# An antibody Fv against ribosome hibernation promoting factor

The starting design is an antibody Fv that sits mainly against one helix of its target, ribosome hibernation promoting factor from Planctomycetota. All structures and binding effects described here are computed, not measured.

Target: MLFTITGKHLDVTEAMKAHAEEKTAKLPRYFDGINQVEVVIEGNEGGRTSVEIIARGEHNNIFIAKEAGDDTYACIDIVVHKLQRQLRKKKQKQRNNKHIPGPSAAGIPPESEEEVA

Starting design: VH: QVQLVQSGAEVKKPGSSVKVSCKASGYTFTSHDISWVRQAPGQGLEYLGIILIYQSQTNYNEKFKGRVTITADKSTSTAYMELSSLRSEDTAVYYCARIGDGSSPDGGGMDVWGQGTMVTVSS VL: DVVMTQSPLSLPVTLGQPASISCRSSQSLLSGDGNNGLYWFQQRPGQSPRRLIYKASNRASGVPDRFSGSGSGTDFTLKISRVEAEDVGVYYCMQLRSMTFTFGQGTKLEIK

The predicted pose of the binder on its target:
């Protein structure tokens, strides 16, 4: 799985990268079509940060979640939890339709859901 | 001239606690994380935990969870490690080490180490 | 959880000869960004450890070019092309791919 992490107005440390990659590495367990994860961490004055994670899969599946707070590692955990929920919902729809051939159209879900934890 | 300067050697009794300081200089303290590693006499290196200074968030090696506490004071650019309920097997040199940012040509890993603090637990 | 295994644990080497140290991890250290979270340190007698190699293959500033790192995934090697007297010490690999950092047992390099 391709992984990238980008800091905006904040230096991404190797510990932060290790945490983000470790937490996001489990996302394909919930939806095995996931092949790319992009983590964007934006720093603001006073130690506030925002975390956005974009998980991309086969058939143009895209899942996005965001959280802001004072604790970047807690924000990463919350965003990953939001993505897990979106992926579980998508996988459940695929199981329910497993016996029906899918259309050739792009596999973007009708709507990506973001949840505040 | 990045430096980590640790507090001096300590002799402790079993059951007590020790708090080691690690004063950073020569860089922006909040731009890097501080980790703690120990080395018992004649033995290898053992990771204790880390404090992510900018986030004020800690992560501990599970072996020491409940006994180790890592803190930082941003105003003095100083990290601290406290180990409680000391035993004779806690006799070691304790190091602080800075985690590199990983993006620079010299980035990555424990790029700067303190001089070490000998902690002796007498039994 | 990531177990780092070094071999050999003791490495006597003749001055001017090459030396090679192996490090294996219980799981892949390859990041999705293409880098390996694998680091090499040298600890001379009575001194703090110092970083030699970062991200498996990159020499740290001030490290002589006789030191090189290689490998990917689970198998890594530190090589010294020509051992000098100042190279005496203990060498450690460390992983920084998982948040709980772990070290190899160490390899003691001695002359003769």
């Amino acid at each position: 799985m391709l992984f990238t992490i980008t800091g905006k107005h904040l230096d991404v440390t190797e510990a932060m990268k290790a945490h983000a990659e470790e937490k996001t590495a489990k996302l394909p367990r919930y939806f095995d079509g996931i092949n790319q994860v992009e983590v964007v961490i934006e720093g603001n004055e006073g130690g506030r940060t925002s975390v956005e994670i974009i998980a991309r899969g086969e058939h143009n599946n895209i899942f996005i979640a965001k959280e802001a707070g004072d604790d970047t590692y807690a924000c990463i955990d919350i965003v990953v939890h939001k993505l897990q929920r979106q992926l579980r919902k998508k996988k459940q729809k695929q199981r329910n339709n497993k016996h029906i051939p899918g259309p050739s159209a792009a596999g973007i879900p009708p709507e990506s859901e973001e949840e505040v934890a | 001239q990045v430096q980590l300067v640790q507090s001096g050697a300590e002799v402790k009794k079993p059951g007590s606690s020790v708090k080691v300081s690690c004063k950073a200089s020569g860089y922006t303290f909040t731009s890097h994380d501080i980790s703690w590693v120990r080395q018992a006499p004649g033995q290898g290196l053992e990771y204790l935990g880390i404090i992510l200074i900018y986030q004020s968030q800690t992560n501990y090696n599970e072996k020491f969870k409940g006994r180790v506490t890592i803190t930082a004071d941003k105003s003095t650019s100083t990290a601290y490690m406290e180990l409680s309920s000391l035993r004779s097997e806690d006799t070691a040199v304790y190091y602080c080490a800075r985690i590199g940012d990983g993006s620079s040509p010299d980035g990555g890993g424990m790029d700067v180490w303190g001089q070490g603090t000998m902690v002796t637990v007498s039994s | 959880d990531v177990v780092m295994t070094q071999s050999p644990l003791s490495l006597p080497v003749t001055l001017g000869q090459p030396a090679s140290i192996s490090c294996r991890s219980s799981q892949s250290l390859l990041s999705g960004d293409g880098n390996n979270g694998l680091y090499w340190f040298q600890q001379r007698p009575g001194q703090s450890p110092r970083r030699l190699i970062y991200k498996a293959s990159n020499r740290a500033s001030g490290v002589p070019d006789r030191f090189s790192g290689s490998g990917s995934g689970t198998d890594f090697t530190l090589k010294i092309s020509r051992v000098e007297a100042e190279d005496v010490g203990v060498y450690y690999c460390m992983q920084l791919r998982s948040m709980t950092f772990t070290f190899g047992q160490g390899t003691k390099l001695e002359i003769k």

Numbering runs sequentially along each chain. CDR-L1 meets target E14, K17 and E21, while CDR-L3 lies along the helix from target E14 to E22. CDR-H1 touches target T13, CDR-H3 reaches target E14, and CDR-H2 rests near target D71 and Y73.

Each mutant is built from and compared with the template, the best design so far.

## The light-chain loops

What does light G32V, in CDR-L1, do?

Result: It is predicted to impair binding. The glycine backbone hydrogen-bonds to target E21, whereas the mutant has no reliable placement on the target. A branched side chain may crowd this spot or restrict the loop's shape, so glycine stays.

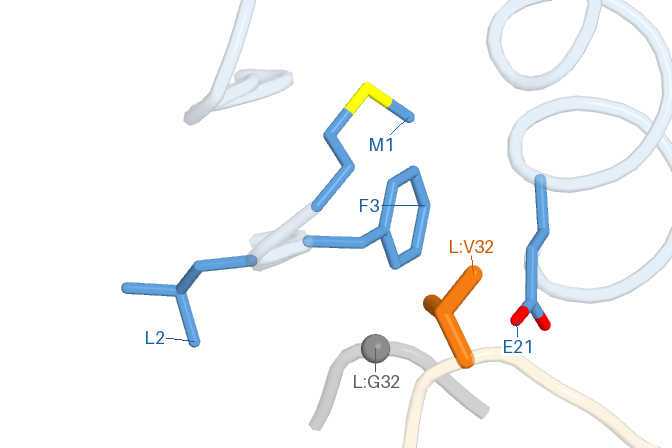
Light G32V near target M1, L2, F3 and E21, with the old side chain gray, the new one orange and target residues blue. The close-ups each come from a single predicted structure, whose polar contacts are dashed; the text follows the consensus of the predictions, so the two can differ.

How does the neighboring swap, light S31N, fare?

Result: This mutant is predicted to destabilize the complex and is set aside. Serine hydrogen-bonds to target K17 and E21. Asparagine is also polar, but its longer reach may not suit that spacing; its own contacts are uncertain.

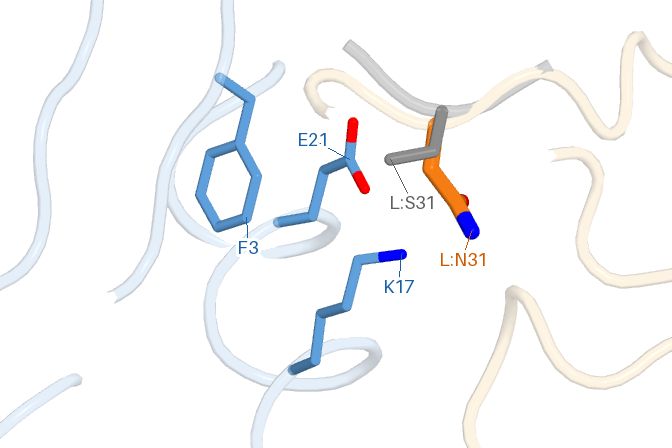
Light S31N laid onto the template's pose, beside target F3, K17 and E21.

What happens when light G37Y puts an aromatic ring in CDR-L1?

Result: The swap is predicted to improve binding, and it enters the template. Glycine makes no steady target contact, while tyrosine lies against target E14 and K17, probably covering the hydrocarbon stems of these charged residues. Light D33 also gains packing against target K17.

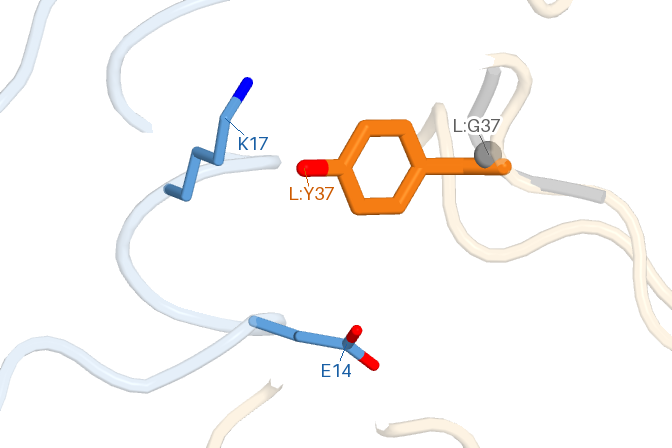
Light G37Y with target E14 and K17.

In CDR-L3, what follows from light L96H?

Result: Histidine is predicted to impair binding severely, so leucine remains. Leucine rests against target E14, and no dependable pose emerges after the swap. A flat, polar ring may fit poorly in a space suited to an aliphatic side chain.

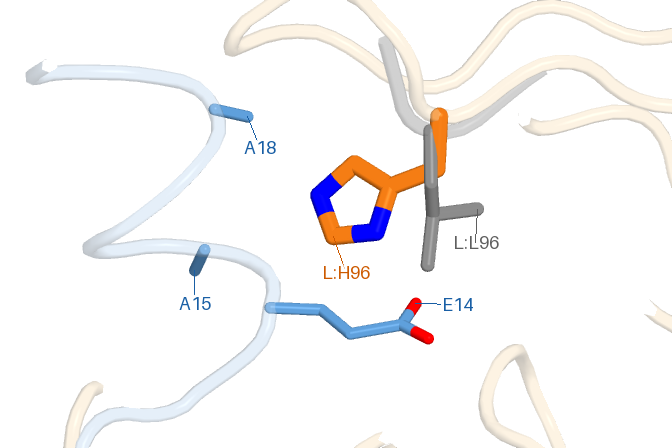
Light L96H with target E14, A15 and A18.

How does light Y37D compare with the template?

Result: It is predicted to destabilize the complex greatly, and tyrosine is kept. The mutant cannot be placed with confidence. Aspartate removes the ring that covers target E14 and K17, and its negative charge may repel that glutamate.

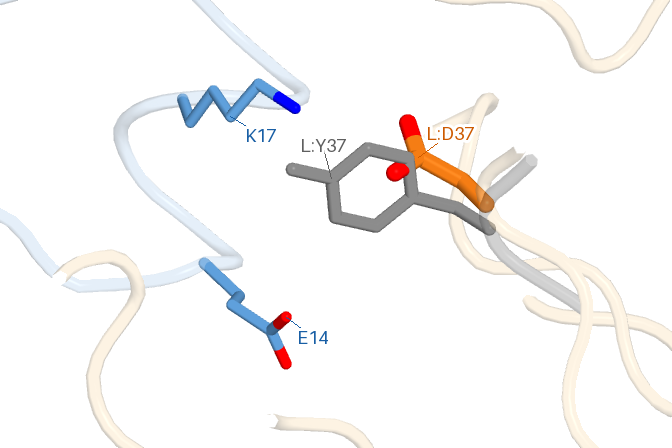
Light Y37D with target E14 and K17.

What is the effect of light G32R?

Result: Arginine is predicted to impair binding sharply and is not retained. In this template, the glycine backbone hydrogen-bonds to target E21 and to the backbone of target F3. The mutant's pose is unresolved, but such a close approach plausibly leaves little room for a side chain.

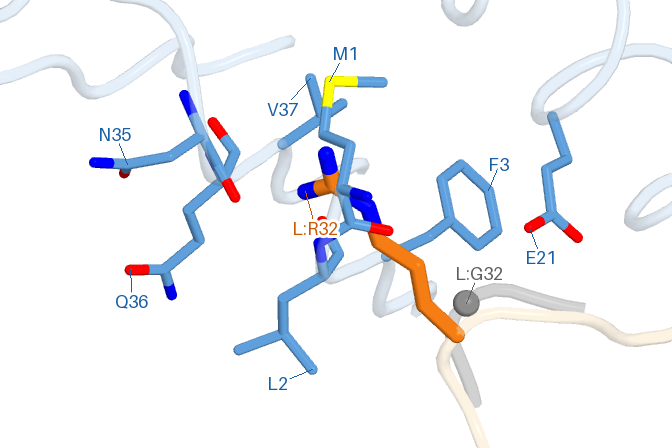
Light G32R laid onto the template's pose, near target residues including M1, F3, E21 and Q36.

## CDR-H1, CDR-H3 and CDR-L1

What does heavy D33Q do in CDR-H1?

Result: The swap is predicted to destabilize the complex strongly, so aspartate stays. Aspartate nestles against target T13 and hydrogen-bonds to it, while the mutant has no convincing pose. The longer, neutral glutamine may be unable to reproduce that geometry.

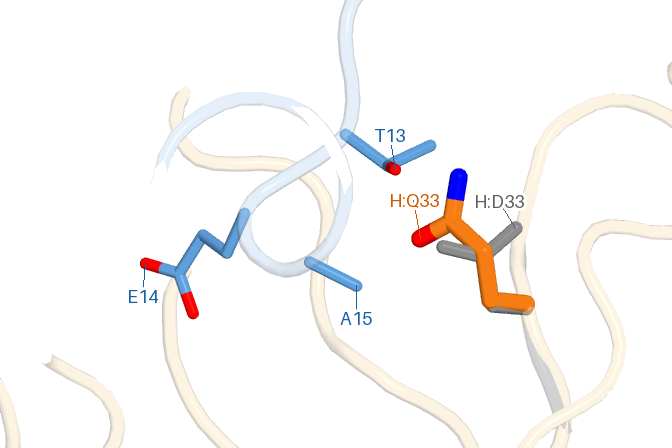
Heavy D33Q laid onto the template's pose, with target T13, E14 and A15.

And heavy G102V, in CDR-H3?

Result: Valine is predicted to improve binding greatly and joins light Y37 in the template. Glycine only grazes target E14. Valine packs against target V12, E14 and K17, and forms a backbone-to-backbone hydrogen bond with target V12. Nearby, heavy G100 gains a similar bond with target E14, and heavy D101 meets target D11 despite their like charges. The added packing and backbone pairing probably outweigh that repulsion.

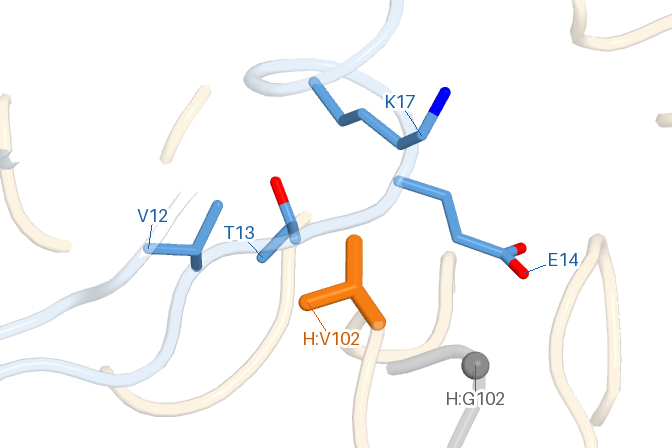
Heavy G102V with target V12, T13, E14 and K17.

Back in CDR-L1, how does light S31K fare?

Result: Lysine is predicted to impair binding severely, and serine is retained. No trustworthy pose shows what replaces serine's hydrogen bonds to target K17 and E21. As with asparagine, size may be the problem, perhaps compounded here by repulsion from target K17.

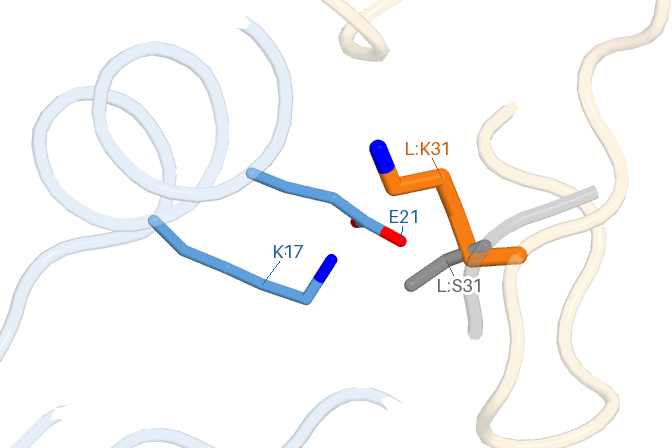
Light S31K laid onto the template's pose, with target K17 and E21.

What does heavy G108K do in CDR-H3?

Result: It is predicted to destabilize the complex and is dropped. Like glycine, lysine only brushes target E14. Light M99 gains packing against target Y73, but light K55, in CDR-L2, loses its salt bridge to target E14. The added charge may disturb an existing pair without supplying its own.

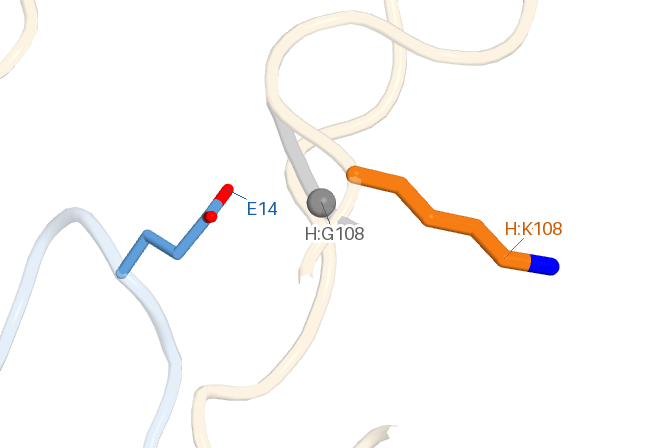
Heavy G108K with target E14.

## CDR-L3, CDR-H1 and CDR-L1

What comes of light R97K, in CDR-L3?

Result: Predicted binding is about the same, and the template keeps arginine. Arginine packs against target E21 and forms a salt bridge with it, whereas lysine scarcely reaches target A18 and E21. The contacts do not explain why this loss is tolerated.

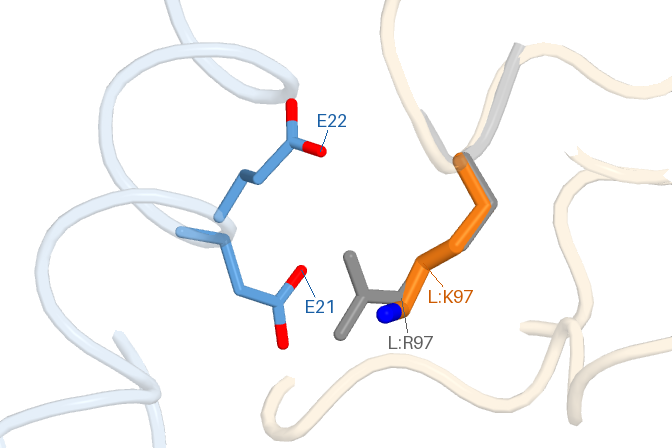
Light R97K with target E21 and E22.

How does CDR-H1 respond to heavy D33L?

Result: This swap is predicted to impair binding greatly and is left behind. The mutant's placement is uncertain. Leucine resembles aspartate in shape, but its side chain cannot hydrogen-bond to target T13. Together with the glutamine mutant, this suggests a need for a short, polar and perhaps charged group.

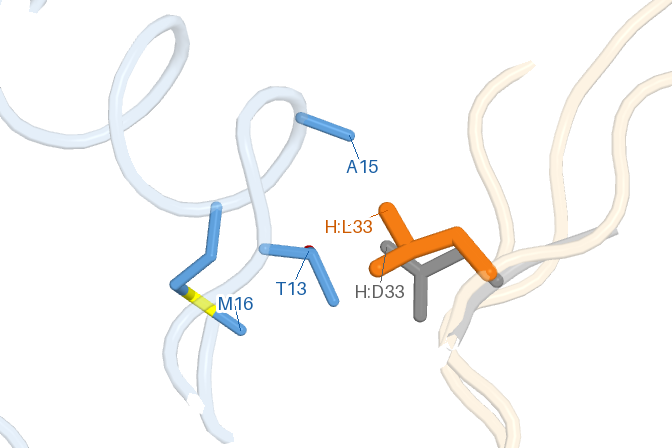
Heavy D33L laid onto the template's pose, with target T13, A15 and M16.

On the other chain, what does light D33Y do?

Result: Tyrosine is predicted to destabilize the complex substantially, so aspartate remains. Aspartate packs against target K17 and forms a salt bridge with it. Tyrosine instead contacts target M1, L2, F3, E21, T24 and A25, hydrogen-bonding to the threonine. Elsewhere, heavy Q55 and light S31 gain contacts, while heavy Q57, D101 and V102 lose some. The new contacts apparently cannot repay the lost charge pair and packing.

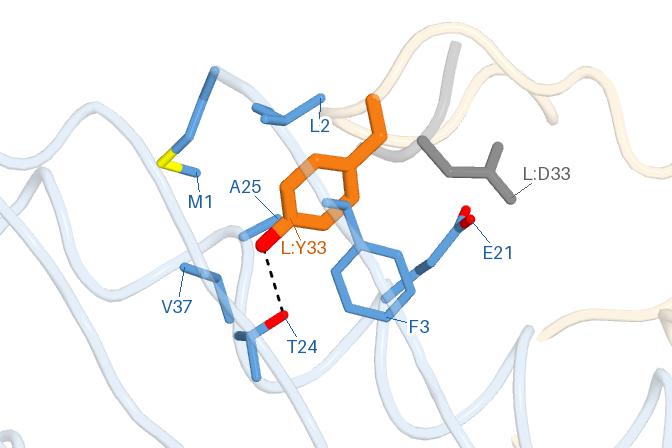
Light D33Y with the template laid onto the mutant's pose, near target residues including F3, E21, T24 and A25.

What is the effect of light F101I, in CDR-L3?

Result: Isoleucine is predicted to improve binding and is carried into the template. Phenylalanine rests on target A15, yet isoleucine has no steady target contact. The gains lie at target Y73, which picks up a hydrogen bond from the heavy T58 backbone and packing from light M99. The smaller side chain may let the neighboring loops settle closer.

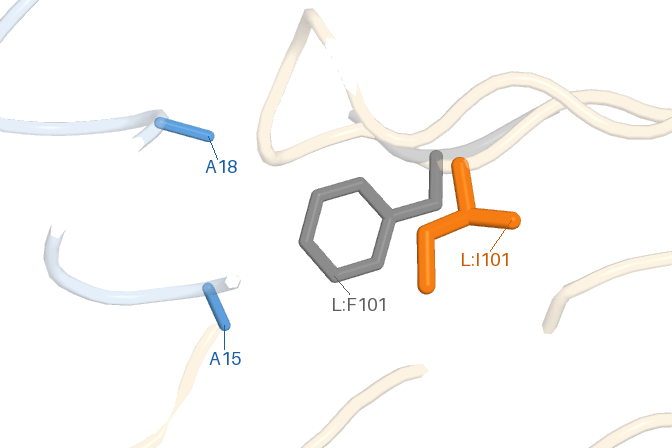
Light F101I with target A15 and A18.

How does light G32L fare in CDR-L1?

Result: It is predicted to impair binding severely, and glycine stays. Leucine packs against target F3 and E21 and keeps the backbone bond to that glutamate, but loses the one to target F3. Although light D33 gains packing against target K17, heavy Q57, T58 and D101 lose contacts. As with valine and arginine, added bulk probably obstructs the loop's close approach.

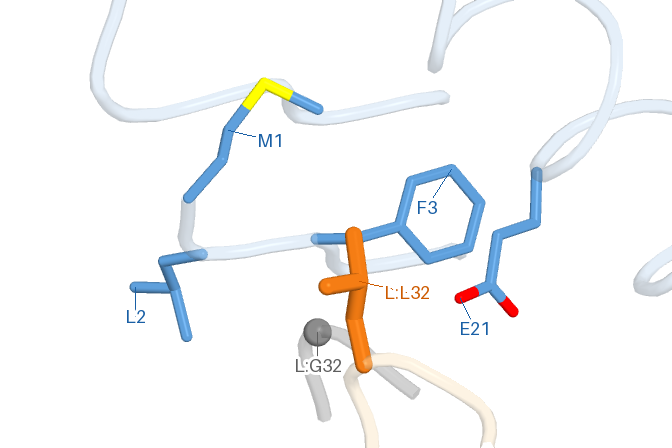
Light G32L with target M1, L2, F3 and E21.

## The whole interface

The best design of the series carries light G37Y, heavy G102V and light F101I. Its interface is modelled with confidence, and together these swaps are predicted to improve binding greatly over the start.

Final design: VH: QVQLVQSGAEVKKPGSSVKVSCKASGYTFTSHDISWVRQAPGQGLEYLGIILIYQSQTNYNEKFKGRVTITADKSTSTAYMELSSLRSEDTAVYYCARIGDVSSPDGGGMDVWGQGTMVTVSS VL: DVVMTQSPLSLPVTLGQPASISCRSSQSLLSGDGNNYLYWFQQRPGQSPRRLIYKASNRASGVPDRFSGSGSGTDFTLKISRVEAEDVGVYYCMQLRSMTITFGQGTKLEIK

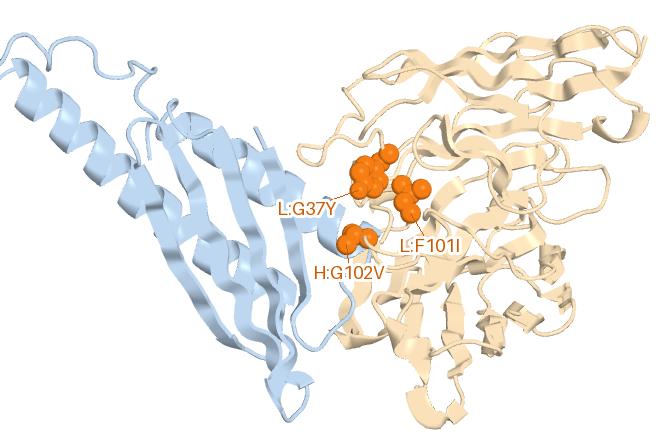
The final complex, with the target pale blue, the binder pale orange and side chains that differ from the start as orange spheres.

The predictions favor a binder centered on target V12 through E22. Around target E14 and K17, they favor an aromatic ring at light 37, a compact hydrophobic residue at heavy 102 and leucine at light 96, with light Y39 and K55 as polar partners for the glutamate. They prefer short polar side chains at the anchors: heavy D33 for target T13, light S31 for target K17 and E21, and light D33 for target K17. Light 97 accepts arginine or lysine, and light 101 does better with isoleucine than phenylalanine.

The changes to avoid, by these predictions, are added bulk at light 31 or 32, aspartate at light 37, histidine at light 96, lysine at heavy 108, and trading either anchoring aspartate for a larger neutral residue.